# Shaping a helical minibinder against an archaeal PHP domain protein

## How the binder sits

The starting design is a 77-residue, three-helix minibinder set against a PHP domain-containing protein from a Candidatus Jordarchaeia archaeon.

Target sequence: MKKMDLHVHTTCSQHWIWGPDAVSTPRQVVKTAIGKSLSGIAVTDHDTLRGGLVASKIARKLDKDFLVIPGVEVRCREGDIIALGLKNEPKGHMGNFSAVEAVEVLRDMGALVIAPHPFGWGGVGKHLDDAGFDAVEGFNASQLRCVNTRAKMAAYKLGLPTVAGSDAHYHVNVGNGLTAIDCDESSVDSILAAIGKGKVKICQEKRTRNRLIVYTFRVATFYQAILLGLPTCNEY

Starting binder: GEFMRLARKFAKALAQIMKDVMKLLMRHKKKGVESKENREEAFEDIQAFRDRAEADMEKEFSPEFLDALEDYVAATL

All structures and binding effects described here come from computation, and none has been measured in a laboratory.

Binder helix 1 lays F10, L14, M18, V21, M22 and L25 along a largely hydrophobic target helix running from L212 to L228. Helix 2 lies between that helix and the target's V23, Y170 and H171. Helix 3 meets an arginine-rich stretch containing target R207, R209 and R211.

Each variant is made from the parent, the best design so far, and compared with it. Edited positions always belong to the binder.

## The central helix and its flanks

The first variant carries R50->F. In helix 2, R50 rests against target V23 and F217 and hydrogen-bonds to T221, Q224 and the V23 backbone. The variant is predicted to be a far better binder and becomes the parent. F50 gives up those side-chain hydrogen bonds, keeps a backbone bond to target Y170, and touches V23, F217 and now A220. A ring probably suits this nonpolar patch better than a charge that is costly to shield from water.

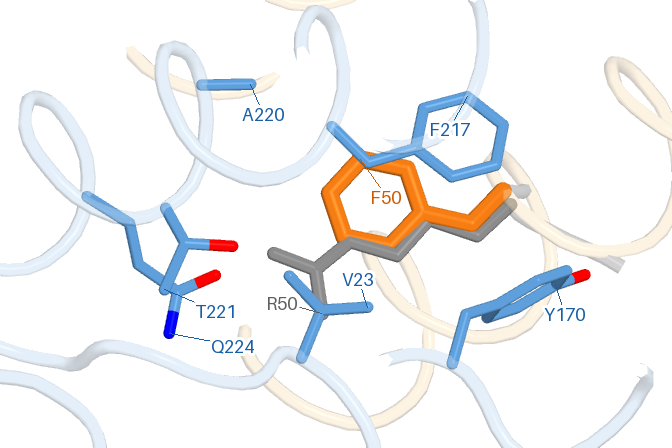
R50->F among target V23, Y170, F217, A220, T221 and Q224, with the old side chain gray, the new one orange and target residues blue. Each close-up shows one of several predicted models, with close polar atoms joined by dashes; the text goes by what most predictions agree on, which may be fewer bonds.

Next, I17->T is paired with A42->M. I17 in helix 1 only grazes target T216 and F217, as A42 in helix 2 does L228 and L230. For binding to the target, the pair is predicted to be strongly detrimental. T17 meets target F217 and M42 reaches L230 and P231, but the binder shifts, and its L14 loses target L212 and I213. The new contacts seem a poor trade for the original seating of helix 1, though either edit could be responsible.

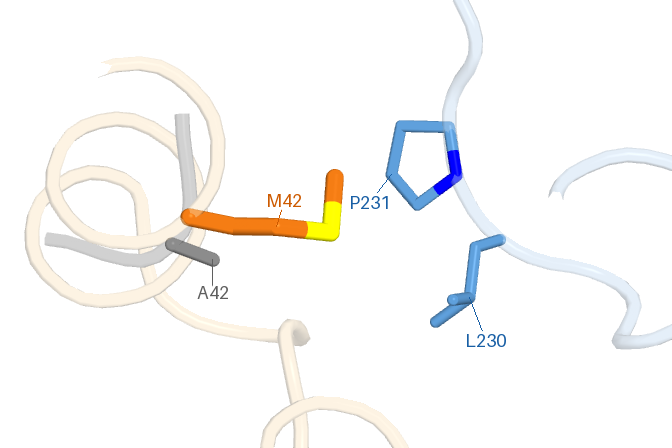
A42->M beside target L230 and P231, with the old binder laid onto the new pose.

E58->M comes together with E70->Q. E58 in helix 2 hardly reaches target N210, while E70 in helix 3 lies against R209 and forms a salt bridge with R211. Following these edits, predicted binding is enhanced, and both pass into the new parent. M58 settles against target R209 and N210, and Q70 trades the salt bridge for hydrogen bonds to the T208 and R211 backbone. Better packing, the amide's grip on the backbone, or both may explain the gain.

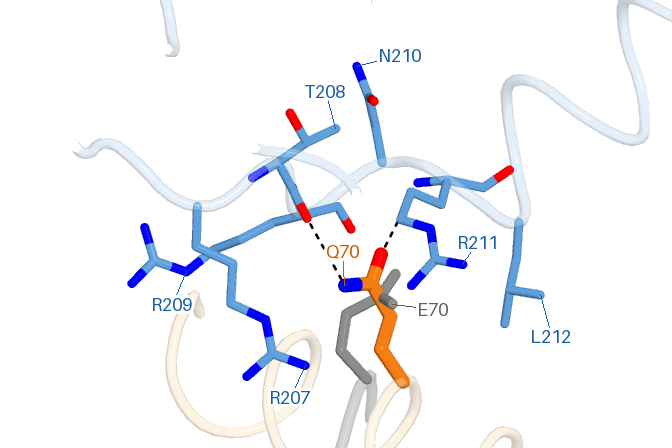
E70->Q beside the target stretch from R207 to L212.

Another variant combines F43->Q and E54->N in helix 2. F43 touches target T25, L230 and Y236. E54 lies against target Y170, I213 and F217 and hydrogen-bonds to N210. With both edits in place, the binder is expected to bind about as before, so the parent stays. Q43 finds hydrogen bonds to target Q224 and the T232 backbone. N54 loses I213 but keeps the N210 bond, suggesting that a negative charge is dispensable here.

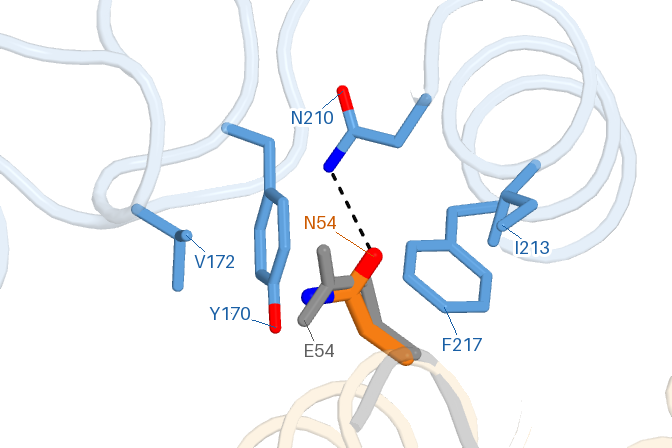
E54->N among target Y170, V172, N210, I213 and F217.

F50->M is tried with M58->Q. The parent's F50 sits against target F217 and A220, and its M58 against R209 and N210. This variant is modelled as a much poorer binder and is set aside. The binder moves, placing M50 against target F217, R218, T221 and F222 and leaving Q58 only brushing I213. A flexible chain may locate helix 2 less firmly than a ring, although the loss of M58 could also matter.

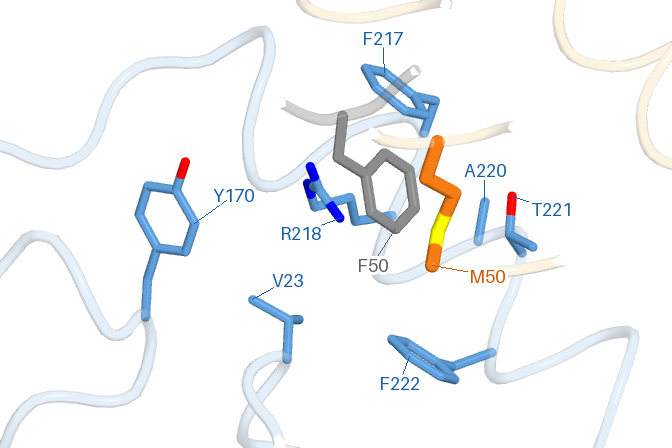
F50->M with target V23, Y170, F217, R218, A220, T221 and F222.

E54->K and L69->H alter the residue bonded to target N210 and a helix 3 leucine resting on target L212. Their computed effect on binding is severely detrimental. K54 stays near N210 without the hydrogen bond, and H69 scarcely meets L212. Lysine may be unwelcome so near the target's arginines, and histidine is a more polar cover for L212, but the two effects cannot be separated.

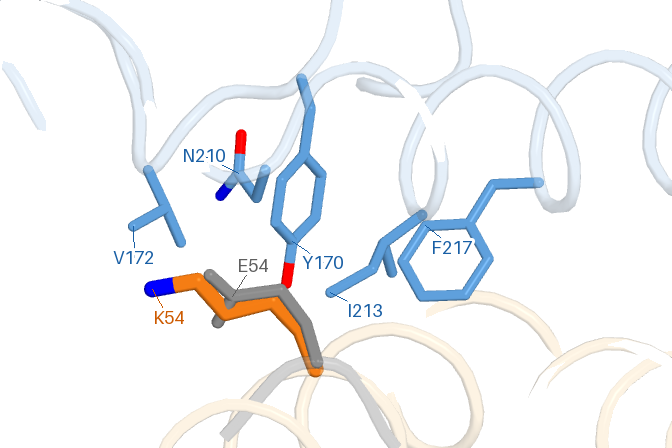
E54->K among target Y170, V172, N210, I213 and F217.

## The edges of the interface and the aromatic patch

L25->V and F43->L shrink two hydrophobic residues. L25 touches target Y223, Q224 and L227, and F43 touches T25, L230 and Y236. Following the edits, predicted binding is essentially unaltered, and neither is kept. V25 meets target L227 and L228, while L43 meets L230, P231 and Y236. This end of the interface seems able to accommodate smaller side chains.

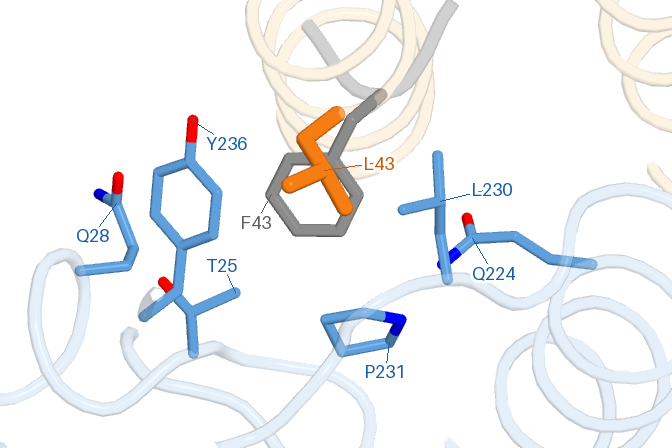
F43->L with target T25, Q28, Q224, L230, P231 and Y236.

D67->H replaces a helix 3 aspartate that forms salt bridges with target R207 and R209. With it in place, the binder is expected to bind about as well as the parent, which is retained. H67 still leans on R209, but the bridges are gone. They may contribute little because water competes well for surface charges.

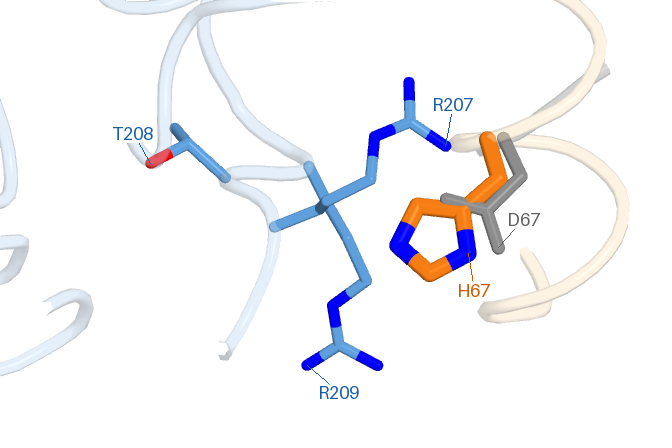
D67->H beside target R207, T208 and R209.

F50->D is combined with M57->L. F50 contacts target F217 and A220, and M57, further along helix 2, contacts I213. The variant is predicted to be a far poorer binder than the parent. In a shifted pose, D50 hydrogen-bonds to target T221, L57 meets F217, and binder F10 and L14 both lose target L212. A small charged group is probably a poor substitute for the ring, though M57->L may share the blame.

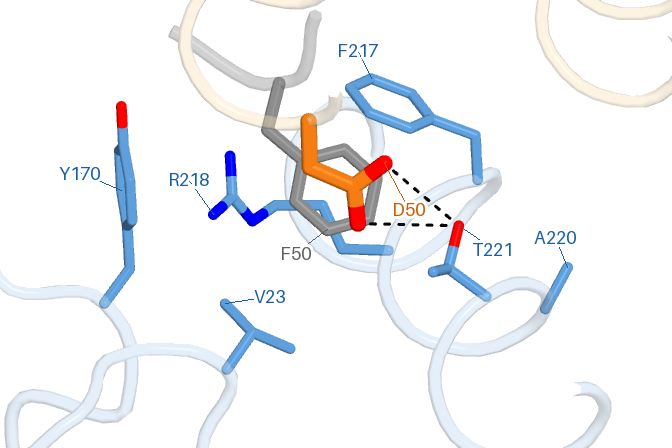
F50->D with target V23, Y170, F217, R218, A220 and T221.

F43->Q and F50->Y change two rings, one beside target L230 and Y236 and the other beside F217 and A220. For binding, the pair is predicted to be neutral, and it is not adopted. Q43 touches target T25 and P231. Y50 preserves the ring's contacts and adds hydrogen bonds to target T221 and the F217 backbone. The ring appears to be what counts, with the hydroxyl tolerated because it finds partners.

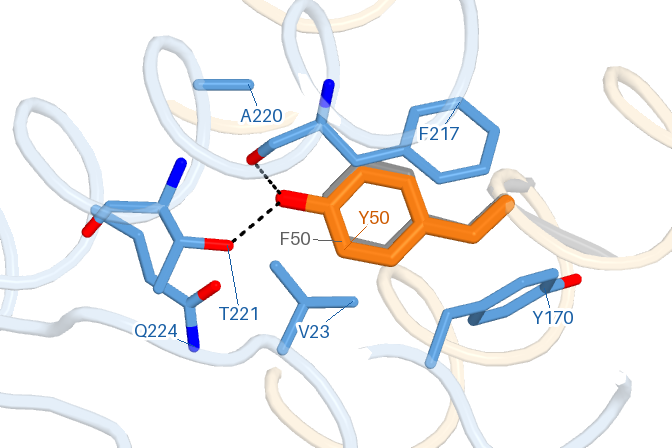
F50->Y among target V23, Y170, F217, A220, T221 and Q224.

E40->Q accompanies D51->P in helix 2. E40 only skims target Y236, whereas D51 hydrogen-bonds to Y170 and H171. Following these edits, modelled binding is reduced. Q40 remains as marginal as the glutamate, while P51 loses the hydrogen bonds and makes little contact with Y170. Proline is the likelier cause, since it also lacks the backbone NH that a regular helix needs, but it is not tested alone.

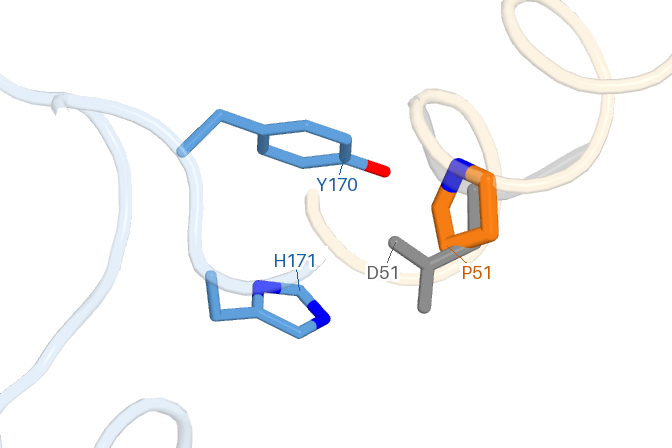
D51->P beside target Y170 and H171.

## Charged and polar contacts

D67->T returns to the aspartate paired with target R207 and R209. With threonine in place, the binder is expected to bind much the same, and the parent stands. T67 has only glancing contact with either arginine. Together with the histidine variant, this suggests that these salt bridges are optional.

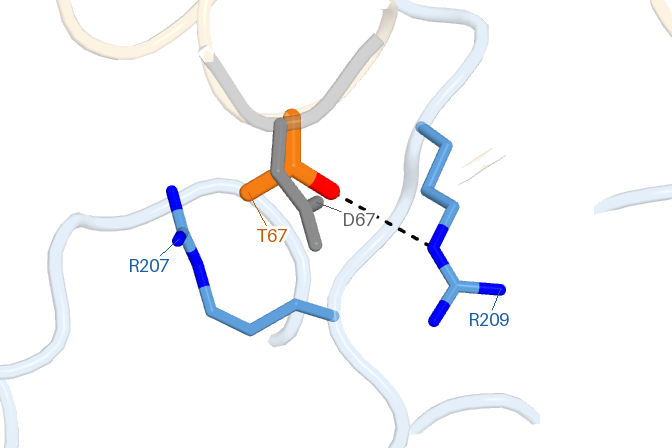
D67->T beside target R207 and R209.

F10->Q is paired with E54->R. F10 in helix 1 covers target L212 and I213, and E54 hydrogen-bonds to N210. This variant is computed to be a much poorer binder than the parent. Q10 retains only a faint contact with L212. R54 reaches target V172 but loses the N210 bond, and binder M58 loses target R209 and N210. As with lysine, a positive charge at 54 may fit badly, but uncovering the target's hydrophobic residues is an equally reasonable explanation.

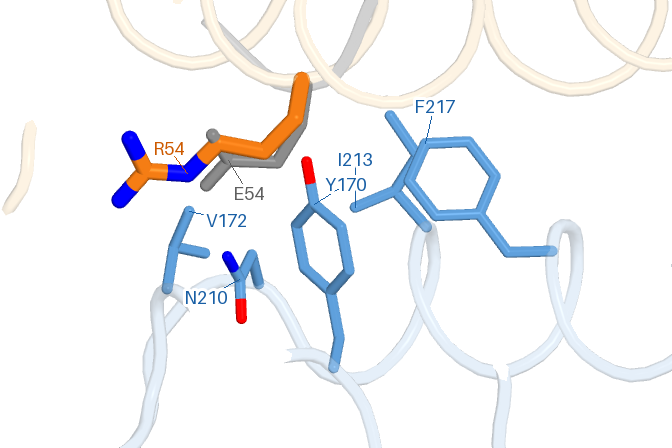
E54->R among target Y170, V172, N210, I213 and F217.

E40->D shortens the glutamate that just reaches target Y236. For binding, the edit is predicted to be neutral, and it is not carried forward. D40 now contacts and hydrogen-bonds to Y236, and binder R39 gains a salt bridge with target E235. These partners lie at the end of the target chain, where mobility may make extra bonds worth little.

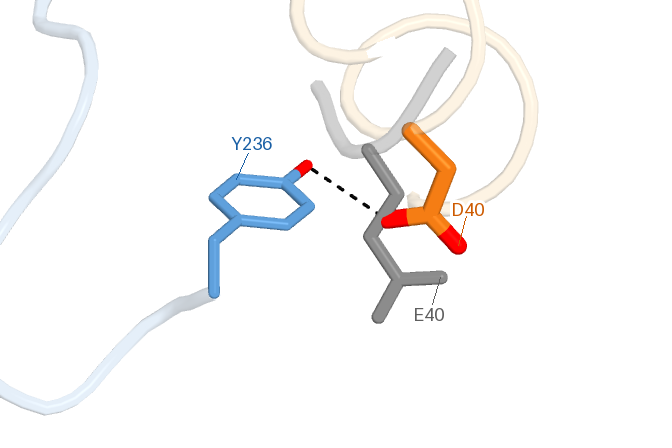
E40->D beside target Y236.

## Helix packing and the arginine loop

L25->I changes the branching of the leucine that lies against target Y223, Q224 and L227. Following the edit, predicted binding is about the same, so leucine stays. I25 keeps these partners and adds target L228. As with valine, the site seems to accept an aliphatic side chain without demanding an exact shape.

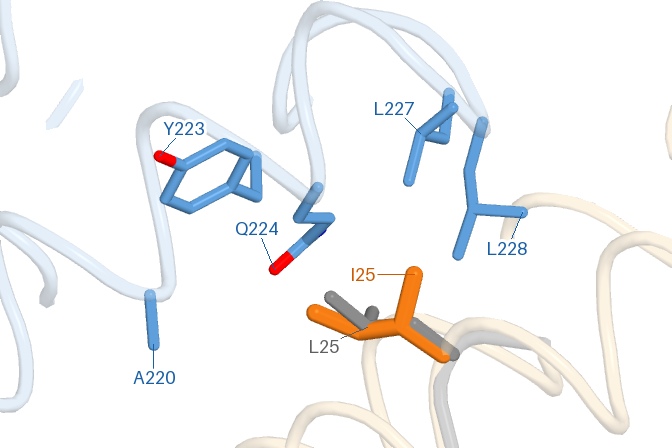
L25->I with target A220, Y223, Q224, L227 and L228.

A53->G and Q70->N each remove a carbon. A53 touches target F217, and Q70 hydrogen-bonds to the T208 and R211 backbone. With both in place, the binder is expected to bind worse. G53 has no persistent target contact, and N70 bonds to the target R209 backbone instead. Glycine may loosen helix 2, and asparagine may be too short to reach glutamine's partners, so either could account for the decline.

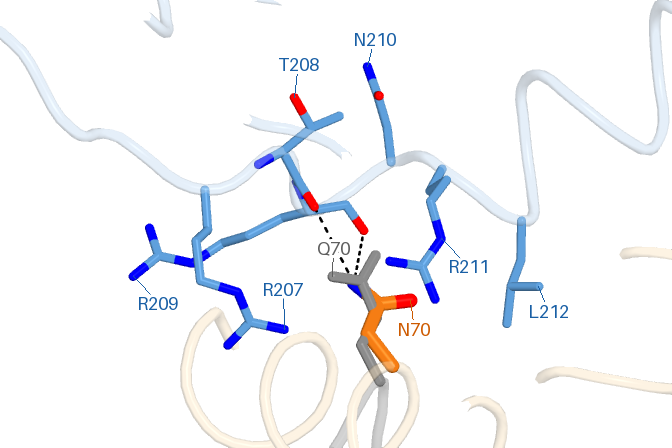
Q70->N beside the target stretch from R207 to L212.

F43->Q alone replaces the ring that touches target T25, L230 and Y236. The variant is predicted to be on par with the parent and is not kept. Q43 contacts target T25, P231 and T232 and hydrogen-bonds to Q224 and the T232 backbone, perhaps offsetting the lost ring. This suggests that the accompanying E54->N and F50->Y edits were also close to neutral.

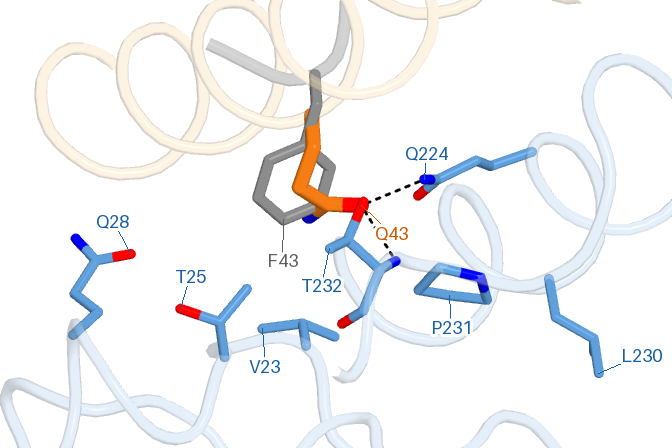
F43->Q with target V23, T25, Q28, Q224, L230, P231 and T232.

## What the target asks of a binder

The best design carries R50->F, E58->M and E70->Q. It is predicted to bind far better than the starting design, and its interface is modelled with confidence.

Final binder: GEFMRLARKFAKALAQIMKDVMKLLMRHKKKGVESKENREEAFEDIQAFFDRAEADMMKEFSPEFLDALQDYVAATL

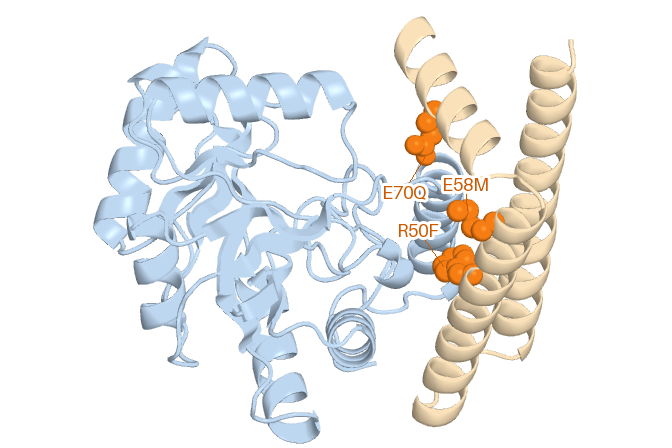
The whole final complex, with the target pale blue, the binder pale orange and side chains that differ from the start as orange spheres.

The predictions most clearly favor an aromatic ring, phenylalanine or tyrosine, at binder position 50 against target F217 and A220. They also favor keeping hydrophobic cover on target L212 and I213, supplied by binder F10, L14, M57 and L69, though this evidence comes from paired edits. Methionine at 58 and glutamine at 70 are favored as a pair, one lying along the target's arginine loop and the other bonding to its backbone. Binder position 54 suits glutamate or asparagine, which hydrogen-bond to target N210, and D51 is worth keeping for target Y170 and H171.

Binder positions 25, 40, 43 and 67 tolerate the substitutions tried, and extra polar bonds at 40 or 43 bring no predicted gain. The predictions disfavor arginine at 50. With less certainty, because the edits came in pairs, they also disfavor methionine or aspartate there, a positive charge at 54, polar replacements at 10 or 69, proline or glycine within helix 2, a shorter amide at 70, and changes that push helix 1 off its hydrophobic track.